Interviewer: The target is UPF0102 protein E4H23_08640, from bacteria: MDKKTIGLNGEQAAAAYLKNKGFKIIQANYRMAGAEVDIIASTGDILCFIEVKTRKTCDYGAPEAFVTRAKQLKIIRAAKVFSARKPYRQYRVRFDVVSVLRSTDAMACDHLENAFEE

The starting minibinder is: MSRRLRRLRRLIRRERRLIRDYKRLLRFIIRQAKIFVIVVAAKWKKATKKERKAWLRELGEMAQAIADLIDAIKDTKRRLRRDLRRERRERRR

A model of the two together, with the target as the first chain:
Amino acid sequence: MDKKTIGLNGEQAAAAYLKNKGFKIIQANYRMAGAEVDIIASTGDILCFIEVKTRKTCDYGAPEAFVTRAKQLKIIRAAKVFSARKPYRQYRVRFDVVSVLRSTDAMACDHLENAFEE
Amino acid sequence: MSRRLRRLRRLIRRERRLIRDYKRLLRFIIRQAKIFVIVVAAKWKKATKKERKAWLRELGEMAQAIADLIDAIKDTKRRLRRDLRRERRERRR
């Protein structure tokens, strides 16, 4: 158990996990036109729009990467707005899910790259 | 047709799609901003200072998004005009 993950909420744990994988965290909790994106991060020339799913150990067997199509479309629209910013117009866009499993004394992250597409 | 000409034509098609998509998105964001202003105006008198500050910040973010989309359209149109001239020149070879 890592002392740095004790007391973190799921989104904070996901951000820490992504940083350890070499991602640059650009923005958290981006709100645009009724949509919210949990984490925006980059790796190389890829701009990732990331949904964080927090679940407990007793939820074993639940769909891990499930994001409804309605929510996917809202995230995609918000991503298009964000990507119109000058620094990000040339980035390749990707939509990921980070699943955070909270157990008694630990949190484990599972990163599903390219979880949905436009 | 040369590889360069095919690549240039694919780029032109992508630029045209991007302009259409940006314009659609711009209209959507403008509409959402108008609705947001109406809602904020209706709630303004009973709002806390914290709520008012947050709403003004969100309006500012929408205004910035509109500016970014307008700039993206202008930039893409400029690139499209350049690439169309290149395509015409390449065709003549």
């Amino acid at each position: 158990m890592d002392k740095k993950t004790i007391g973190l909420n799921g989104e904070q744990a996901a951000a820490a996990y992504l940083k350890n994988k070499g991602f640059k965290i650009i923005q958290a909790n981006y709100r645009m036109a009724g949509a919210e994106v949990d984490i925006i991060a980059s790796t190389g020339d890829i701009l990732c729009f990331i949904e964080v799913k927090t679940r407990k150990t007793c939820d074993y067997g639940a769909p891990e990467a499930f994001v409804t199509r309605a929510k996917q479309l809202k995230i995609i629209r918000a991503a298009k707005v964000f990507s119109a910013r000058k620094p990000y117009r040339q980035y390749r866009v990707r939509f990921d899910v980070v699943s955070v499993l909270r157990s008694t004394d630990a949190m484990a992250c599972d990163h599903l790259e390219n979880a949905f597409e436009e | 047709m040369s590889r360069r000409l095919r690549r240039l034509r694919r780029l032109i098609r992508r630029e045209r799609r991007l302009i259409r998509d940006y314009k659609r998105l711009l209209r959507f964001i403008i509409r959402q901003a108008k609705i947001f202003v109406i809602v904020v105006a209706a709630k303004w008198k009973k709002a806390t200072k914290k709520e008012r500050k947050a709403w003004l910040r969100e309006l500012g973010e929408m205004a910035q998004a509109i500016a970014d989309l307008i700039d993206a359209i202008k930039d893409t149109k400029r690139r499209l005009r350049r690439d169309l001239r290149r395509e015409r020149r390449e065709r003549r070879r």

Where do they meet?

Designer: Every structure and binding change here is a computational prediction, not an observation. From binder helix 1, Leu25 and Phe28 lie against a target helix bearing Arg77, Lys80 and Val81. Binder Ile29 meets target Met32 and Val81, and binder Gln32 meets Ala33 in a target loop. From helix 2, binder Ala65, Asp68 and Leu69 rest against target Met32, Arg85 and Ala84, respectively. Target Arg89 makes a backbone hydrogen bond with binder Asp68 and a salt bridge with binder Asp71.

Interviewer: Does the binder gain or lose affinity with the swaps Gln32Tyr and Asp75Glu?

Designer: It gains predicted affinity. Binder Tyr32 keeps the contact with target Ala33 and extends to Gly34, hydrogen bonding to its backbone. Binder Asp75 only grazes target Arg89, whereas the longer glutamate forms a salt bridge. Binder Glu61 also pairs with target Arg85. Either swap could be responsible, and both enter the baseline.

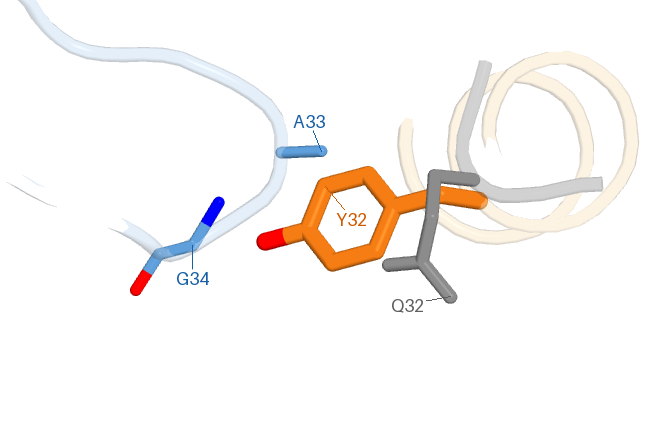
Gln32Tyr beside target Ala33 and Gly34, with the old side chain gray, the new one orange and target residues blue. In every panel, a dashed line is a polar contact in that particular model; a bond that most other predictions lack is treated as absent in the text.

Interviewer: Is binding preserved in the mutant with Tyr22Phe and Leu25Asp?

Designer: No, predicted binding is greatly reduced. Either ring at binder position 22 only brushes target Ala84. Aspartate gives up leucine's snug fit against target Arg77, Lys80 and Val81, and the binder shifts, bringing its Arg24 near the similarly charged target Lys80. Despite its positive charges, this patch may prefer a neutral partner against its hydrocarbon portions.

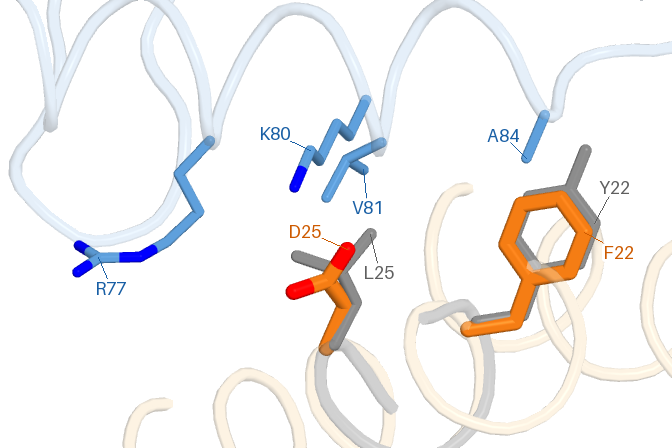
Leu25Asp and Tyr22Phe with target Arg77, Lys80, Val81 and Ala84.

Interviewer: How would binding shift with Met62Trp and Asp71Leu?

Designer: It is predicted to weaken sharply. Tryptophan settles against target Met32, which the original methionine hardly reaches, but leucine cannot replace aspartate's salt bridge to target Arg89. Binder Tyr32 also loses its fit against target Gly34, and binder Glu61 its bridge to target Arg85. The added nonpolar contact apparently cannot cover those losses.

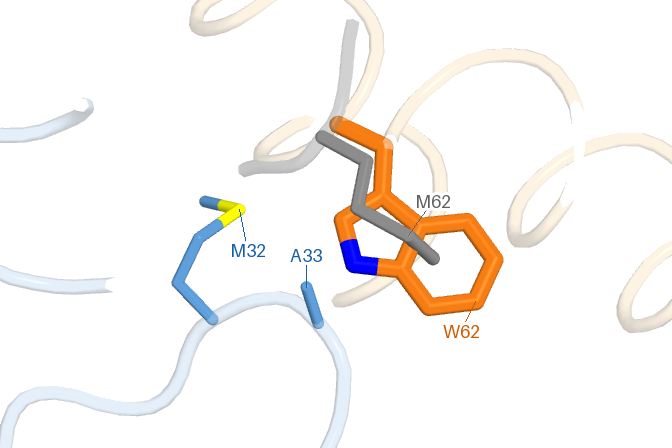
Met62Trp near target Met32 and Ala33.

Interviewer: Should the mutant with Ala72Ser and Arg79Met keep, gain or lose binding?

Designer: It is expected to lose a great deal. Serine hydrogen bonds to target Arg89 and the backbone of Ala84, both only skimmed by alanine, while methionine drops a faint contact with target Gln90. Binder Asp68 trades its backbone hydrogen bond with target Arg89 for a salt bridge to Arg85. These contacts don't readily explain so large a loss.

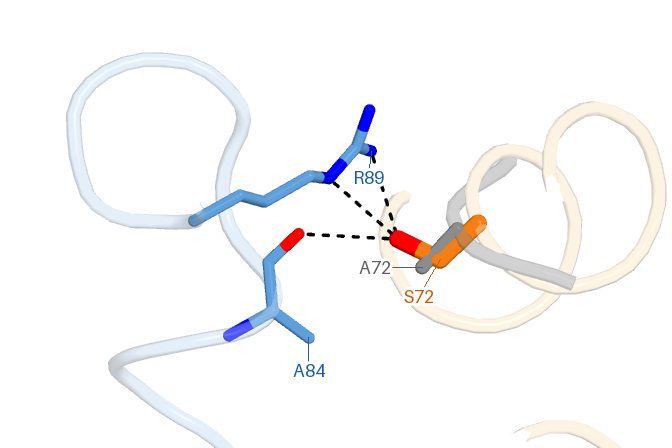
Ala72Ser beside target Ala84 and Arg89.

Interviewer: Before Ile29Arg and Glu61Thr go on an order sheet, do they hurt binding?

Designer: Yes, modelled binding suffers badly. In the baseline, binder Ile29 lies against target Met32, and binder Glu61 pairs with target Arg85. The mutant has no reliable placement, so its contacts are unknown. Putting a charge in a greasy spot while removing an acid is a plausible cause.

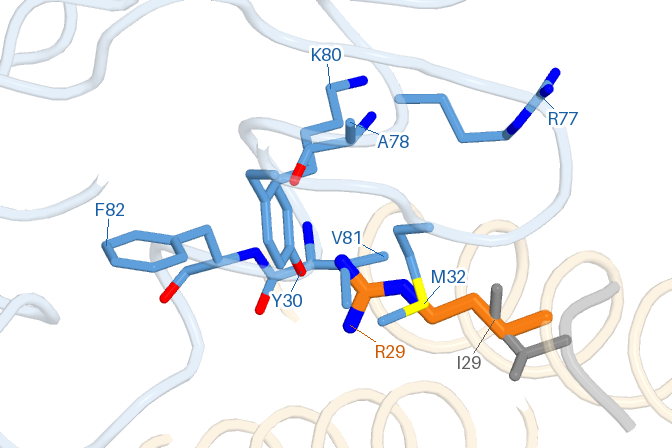
Ile29Arg, overlaid on the baseline pose, amid target residues including Met32, Arg77 and Val81.

Interviewer: Are Ile29Asn and Glu61Asp likely to hurt the interaction?

Designer: Yes, the prediction is far worse, again without a trustworthy arrangement. Binder position 61 stays acidic, though aspartate may be too short to reach target Arg85. Both replacements for binder Ile29 are polar, which suggests that target Met32 favors a hydrophobic neighbor, but neither appears without a swap at 61.

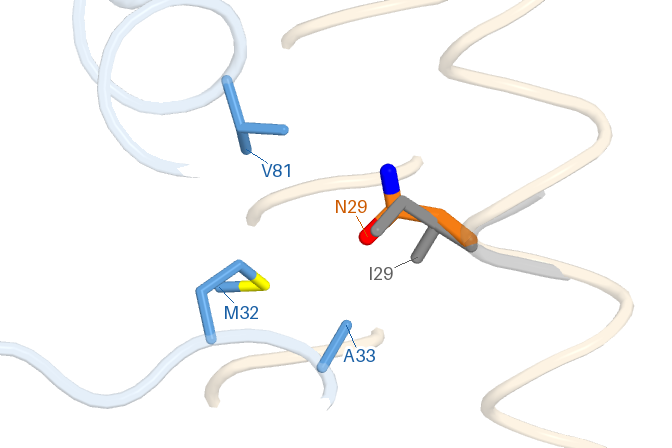
Ile29Asn, overlaid on the baseline pose, with target Met32, Ala33 and Val81.

Interviewer: Does affinity rise or fall with Asp68Tyr and Asp71Tyr?

Designer: Computed affinity falls steeply, and where the binder sits becomes uncertain. The baseline's aspartates engage the target loop carrying Arg85 and Arg89. Small, negative side chains probably suit this positive loop better than bulky, neutral rings do.

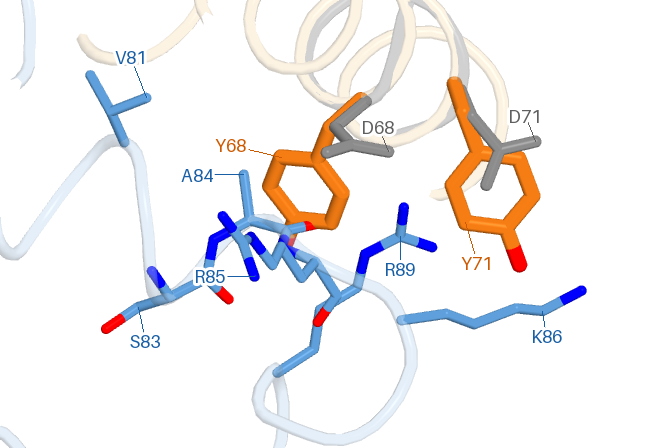
Asp68Tyr and Asp71Tyr, superimposed on the baseline pose, near target Ala84, Arg85, Lys86 and Arg89.

Interviewer: Does binding hold up with Tyr22Trp and Glu58Lys?

Designer: No, it is predicted to drop. Tryptophan makes fuller contact with target Ala84 than tyrosine does, and binder Ala72 closes in there too. However, reversing the charge at binder position 58 removes a salt bridge to target Arg31. Binder Ile29 and Glu61 also lose hold of target Met32 and Arg85, respectively. The losses seem to outweigh the gains.

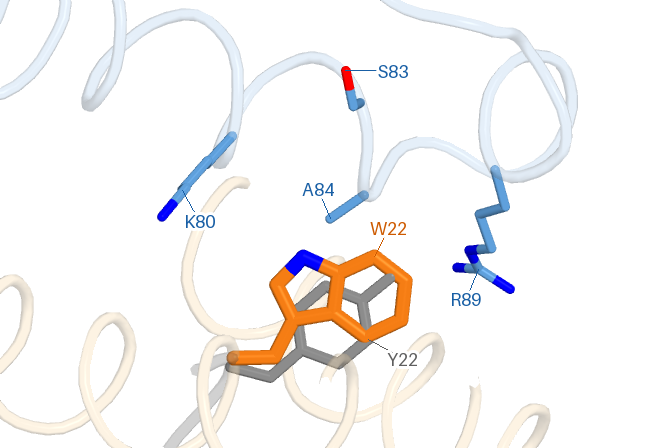
Tyr22Trp with target Lys80, Ser83, Ala84 and Arg89.

Interviewer: Which way would binding move with Glu61Tyr and Glu75Arg?

Designer: It is expected to weaken greatly. Both swaps remove acids that pair with the target, at Arg85 and Arg89 respectively. No dependable pose emerges, so I can only infer that losing those bridges, and perhaps setting arginine against arginine, is costly.

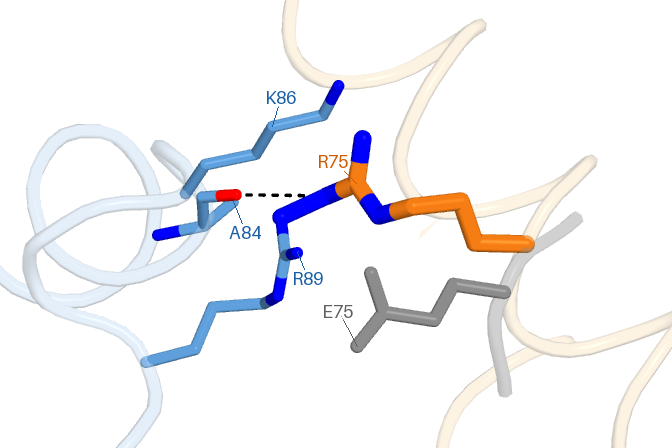
Glu75Arg with target Ala84, Lys86 and Arg89.

Interviewer: Would you expect Tyr32Val with Leu69Gln to keep, gain or lose binding?

Designer: The prediction is a heavy loss, with the mutant's placement unresolved. Valine lacks the reach and hydroxyl of the tyrosine that lies along target Ala33 and Gly34. Glutamine puts a polar amide where leucine covers the methyl group of target Ala84. Either could do the damage.

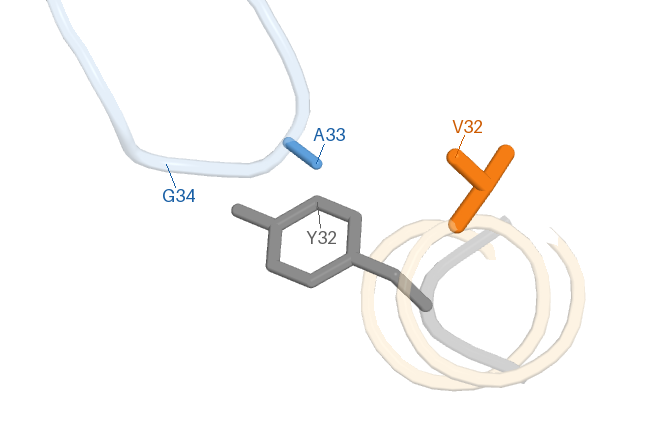
Tyr32Val, laid onto the baseline pose, beside target Ala33 and Gly34.

Interviewer: Before anyone orders Leu25Tyr with Arg79Ser, does that pair harm binding?

Designer: Yes, predicted binding suffers severely. Tyrosine still leans on target Arg77 and Lys80 but loses leucine's contact with Val81, and serine gives up a glancing contact with target Gln90. The large ring may fit poorly here, though the contact changes look modest for such a decline.

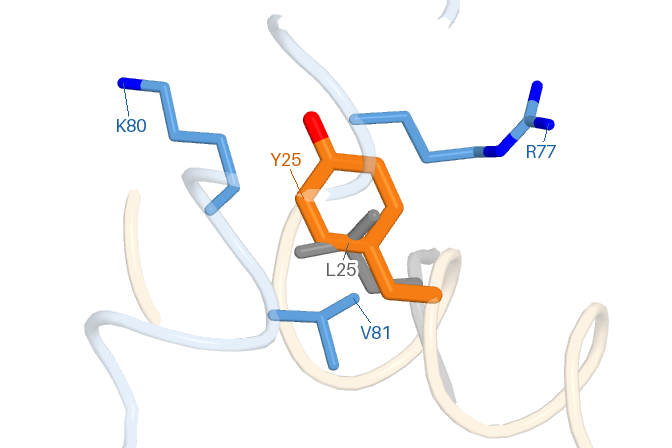
Leu25Tyr with target Arg77, Lys80 and Val81.

Interviewer: Could you tell me whether Ala33Tyr and Ala72Gly hurt the interaction?

Designer: Yes, they are predicted to hurt it a lot. Binder position 33 has no consistent target contact before or after. Glycine loses alanine's light touch on target Ala84, while binder Ile29 and Glu61 lose their interactions with target Met32 and Arg85. The cause may be indirect, since glycine tends to loosen helices and tyrosine needs extra room.

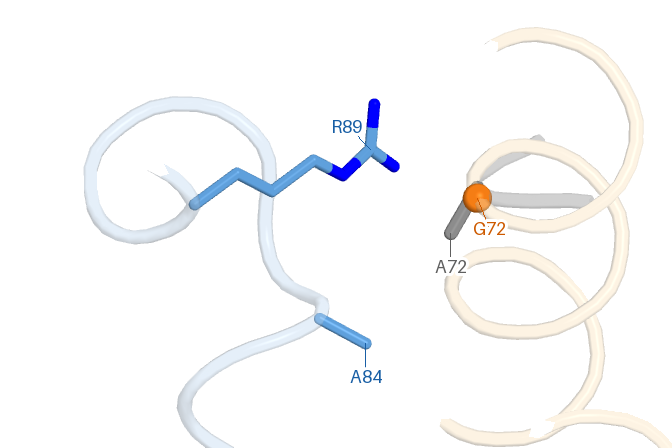
Ala72Gly near target Ala84 and Arg89.

Interviewer: Does the mutant with Leu25Thr and Ala54Asp gain or lose affinity against the baseline?

Designer: It gains predicted affinity, and both swaps join the baseline. Threonine only skims target Arg77, Lys80 and Val81, where leucine fits closely, and binder position 54 has no steady partner either way. Binder Ala72 now rests against target Arg89. Yet binder Ile29 leaves target Met32, binder Glu61 loses its bridge to target Arg85, and binder Asp21 approaches the likewise negative target Glu118. The contacts don't account for the improvement.

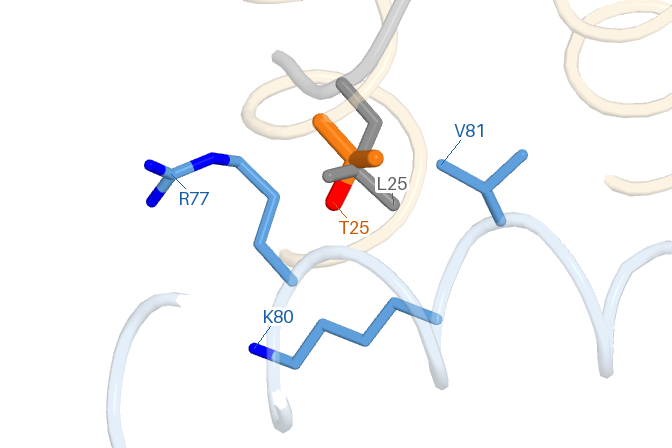
Leu25Thr with target Arg77, Lys80 and Val81.

Interviewer: Is binding preserved with Leu69Ser and Glu75Tyr?

Designer: No, computed binding is much reduced. Serine scarcely reaches target Ala84, which leucine covers, and tyrosine replaces the salt bridge to target Arg89 with marginal contacts there and at Gln90. Binder Thr25 settles against target Lys80, but that apparently cannot offset losing both a hydrophobic contact and a charge pair.

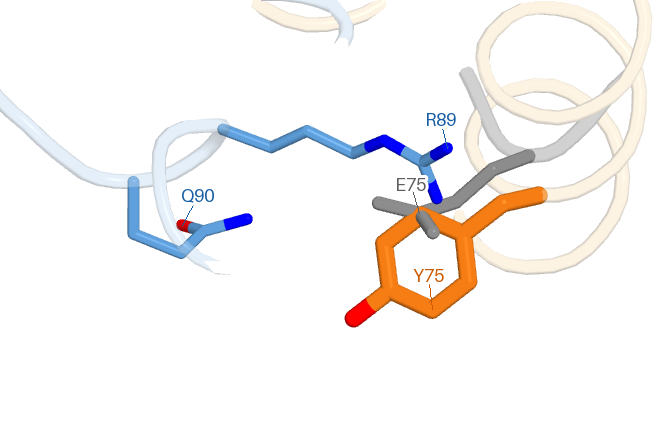
Glu75Tyr beside target Arg89 and Gln90.

Interviewer: How would binding respond to Glu75Asp and Arg79Gly?

Designer: It is predicted to stay about the same, so the baseline stands. Here aspartate keeps the salt bridge to target Arg89, while glycine sheds a slight contact with target Gln90. In this background, charge seems to matter more than length at binder position 75, and binder Arg79 appears to contribute little.

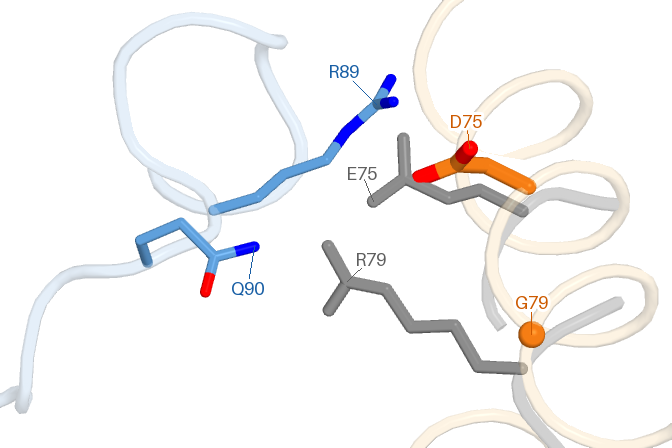
Glu75Asp and Arg79Gly with target Arg89 and Gln90.

Interviewer: Is the mutant with Ala65Phe and Glu75Gln expected to keep, gain or lose binding?

Designer: A large loss is expected, and the binder cannot be placed with confidence. Phenylalanine may crowd the spot where alanine fits against target Met32. Glutamine has glutamate's length but lacks the charge to pair with target Arg89. The two effects can't be separated.

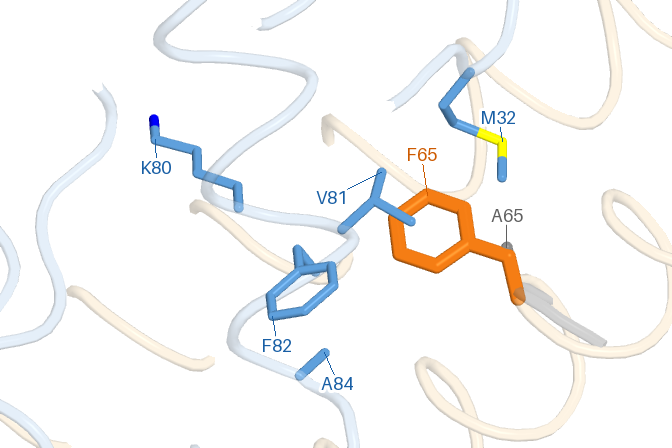
Ala65Phe, overlaid on the baseline pose, among target Met32, Lys80, Val81, Phe82 and Ala84.

Interviewer: Which design comes out best overall?

Designer: The one carrying Leu25Thr, Gln32Tyr, Ala54Asp and Asp75Glu. It is predicted to bind better than the start, with a confidently modelled interface. Its sequence is: MSRRLRRLRRLIRRERRLIRDYKRTLRFIIRYAKIFVIVVAAKWKKATKKERKDWLRELGEMAQAIADLIDAIKETKRRLRRDLRRERRERRR

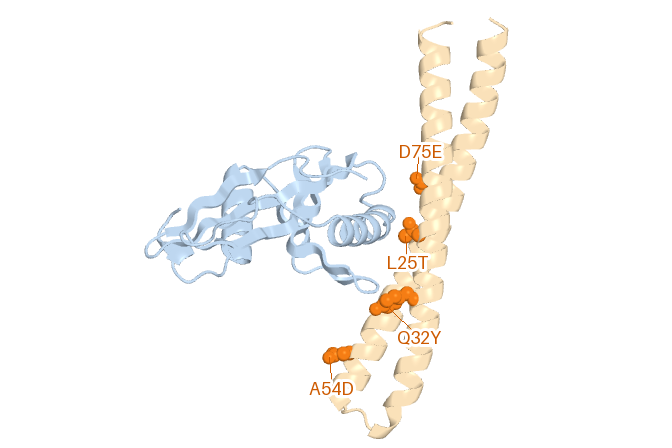
The whole final complex, with the target pale blue, the binder pale orange and side chains that differ from the start as orange spheres.

Interviewer: What does this target want from a binder?

Designer: Because the swaps come in pairs, preferences at single positions are inferences. The predictions favor acids on binder helix 2 facing target Arg85 and Arg89: aspartates at 68 and 71, and glutamate or aspartate at 75. They also favor a close nonpolar fit, with binder Ile29 against target Val81, a small Ala65 against target Met32, Leu69 against target Ala84 and Ala72 against target Arg89.

On helix 1, they favor binder Tyr32 along target Ala33 and Gly34, and a modest, uncharged side chain such as threonine at 25. Binder Tyr22 and Phe28 rest against target Ala84 and Arg77, respectively, though no mutant tests Phe28.

They weigh against removing or reversing the binder's charges at 68, 71 and 75, placing polar residues at 29 or 69, adding large rings at 25 or 65, and putting aspartate at 25. Extra hydrogen bonds or bulk don't reliably help, so the predictions favor preserving those charge pairs and the close fit beside them.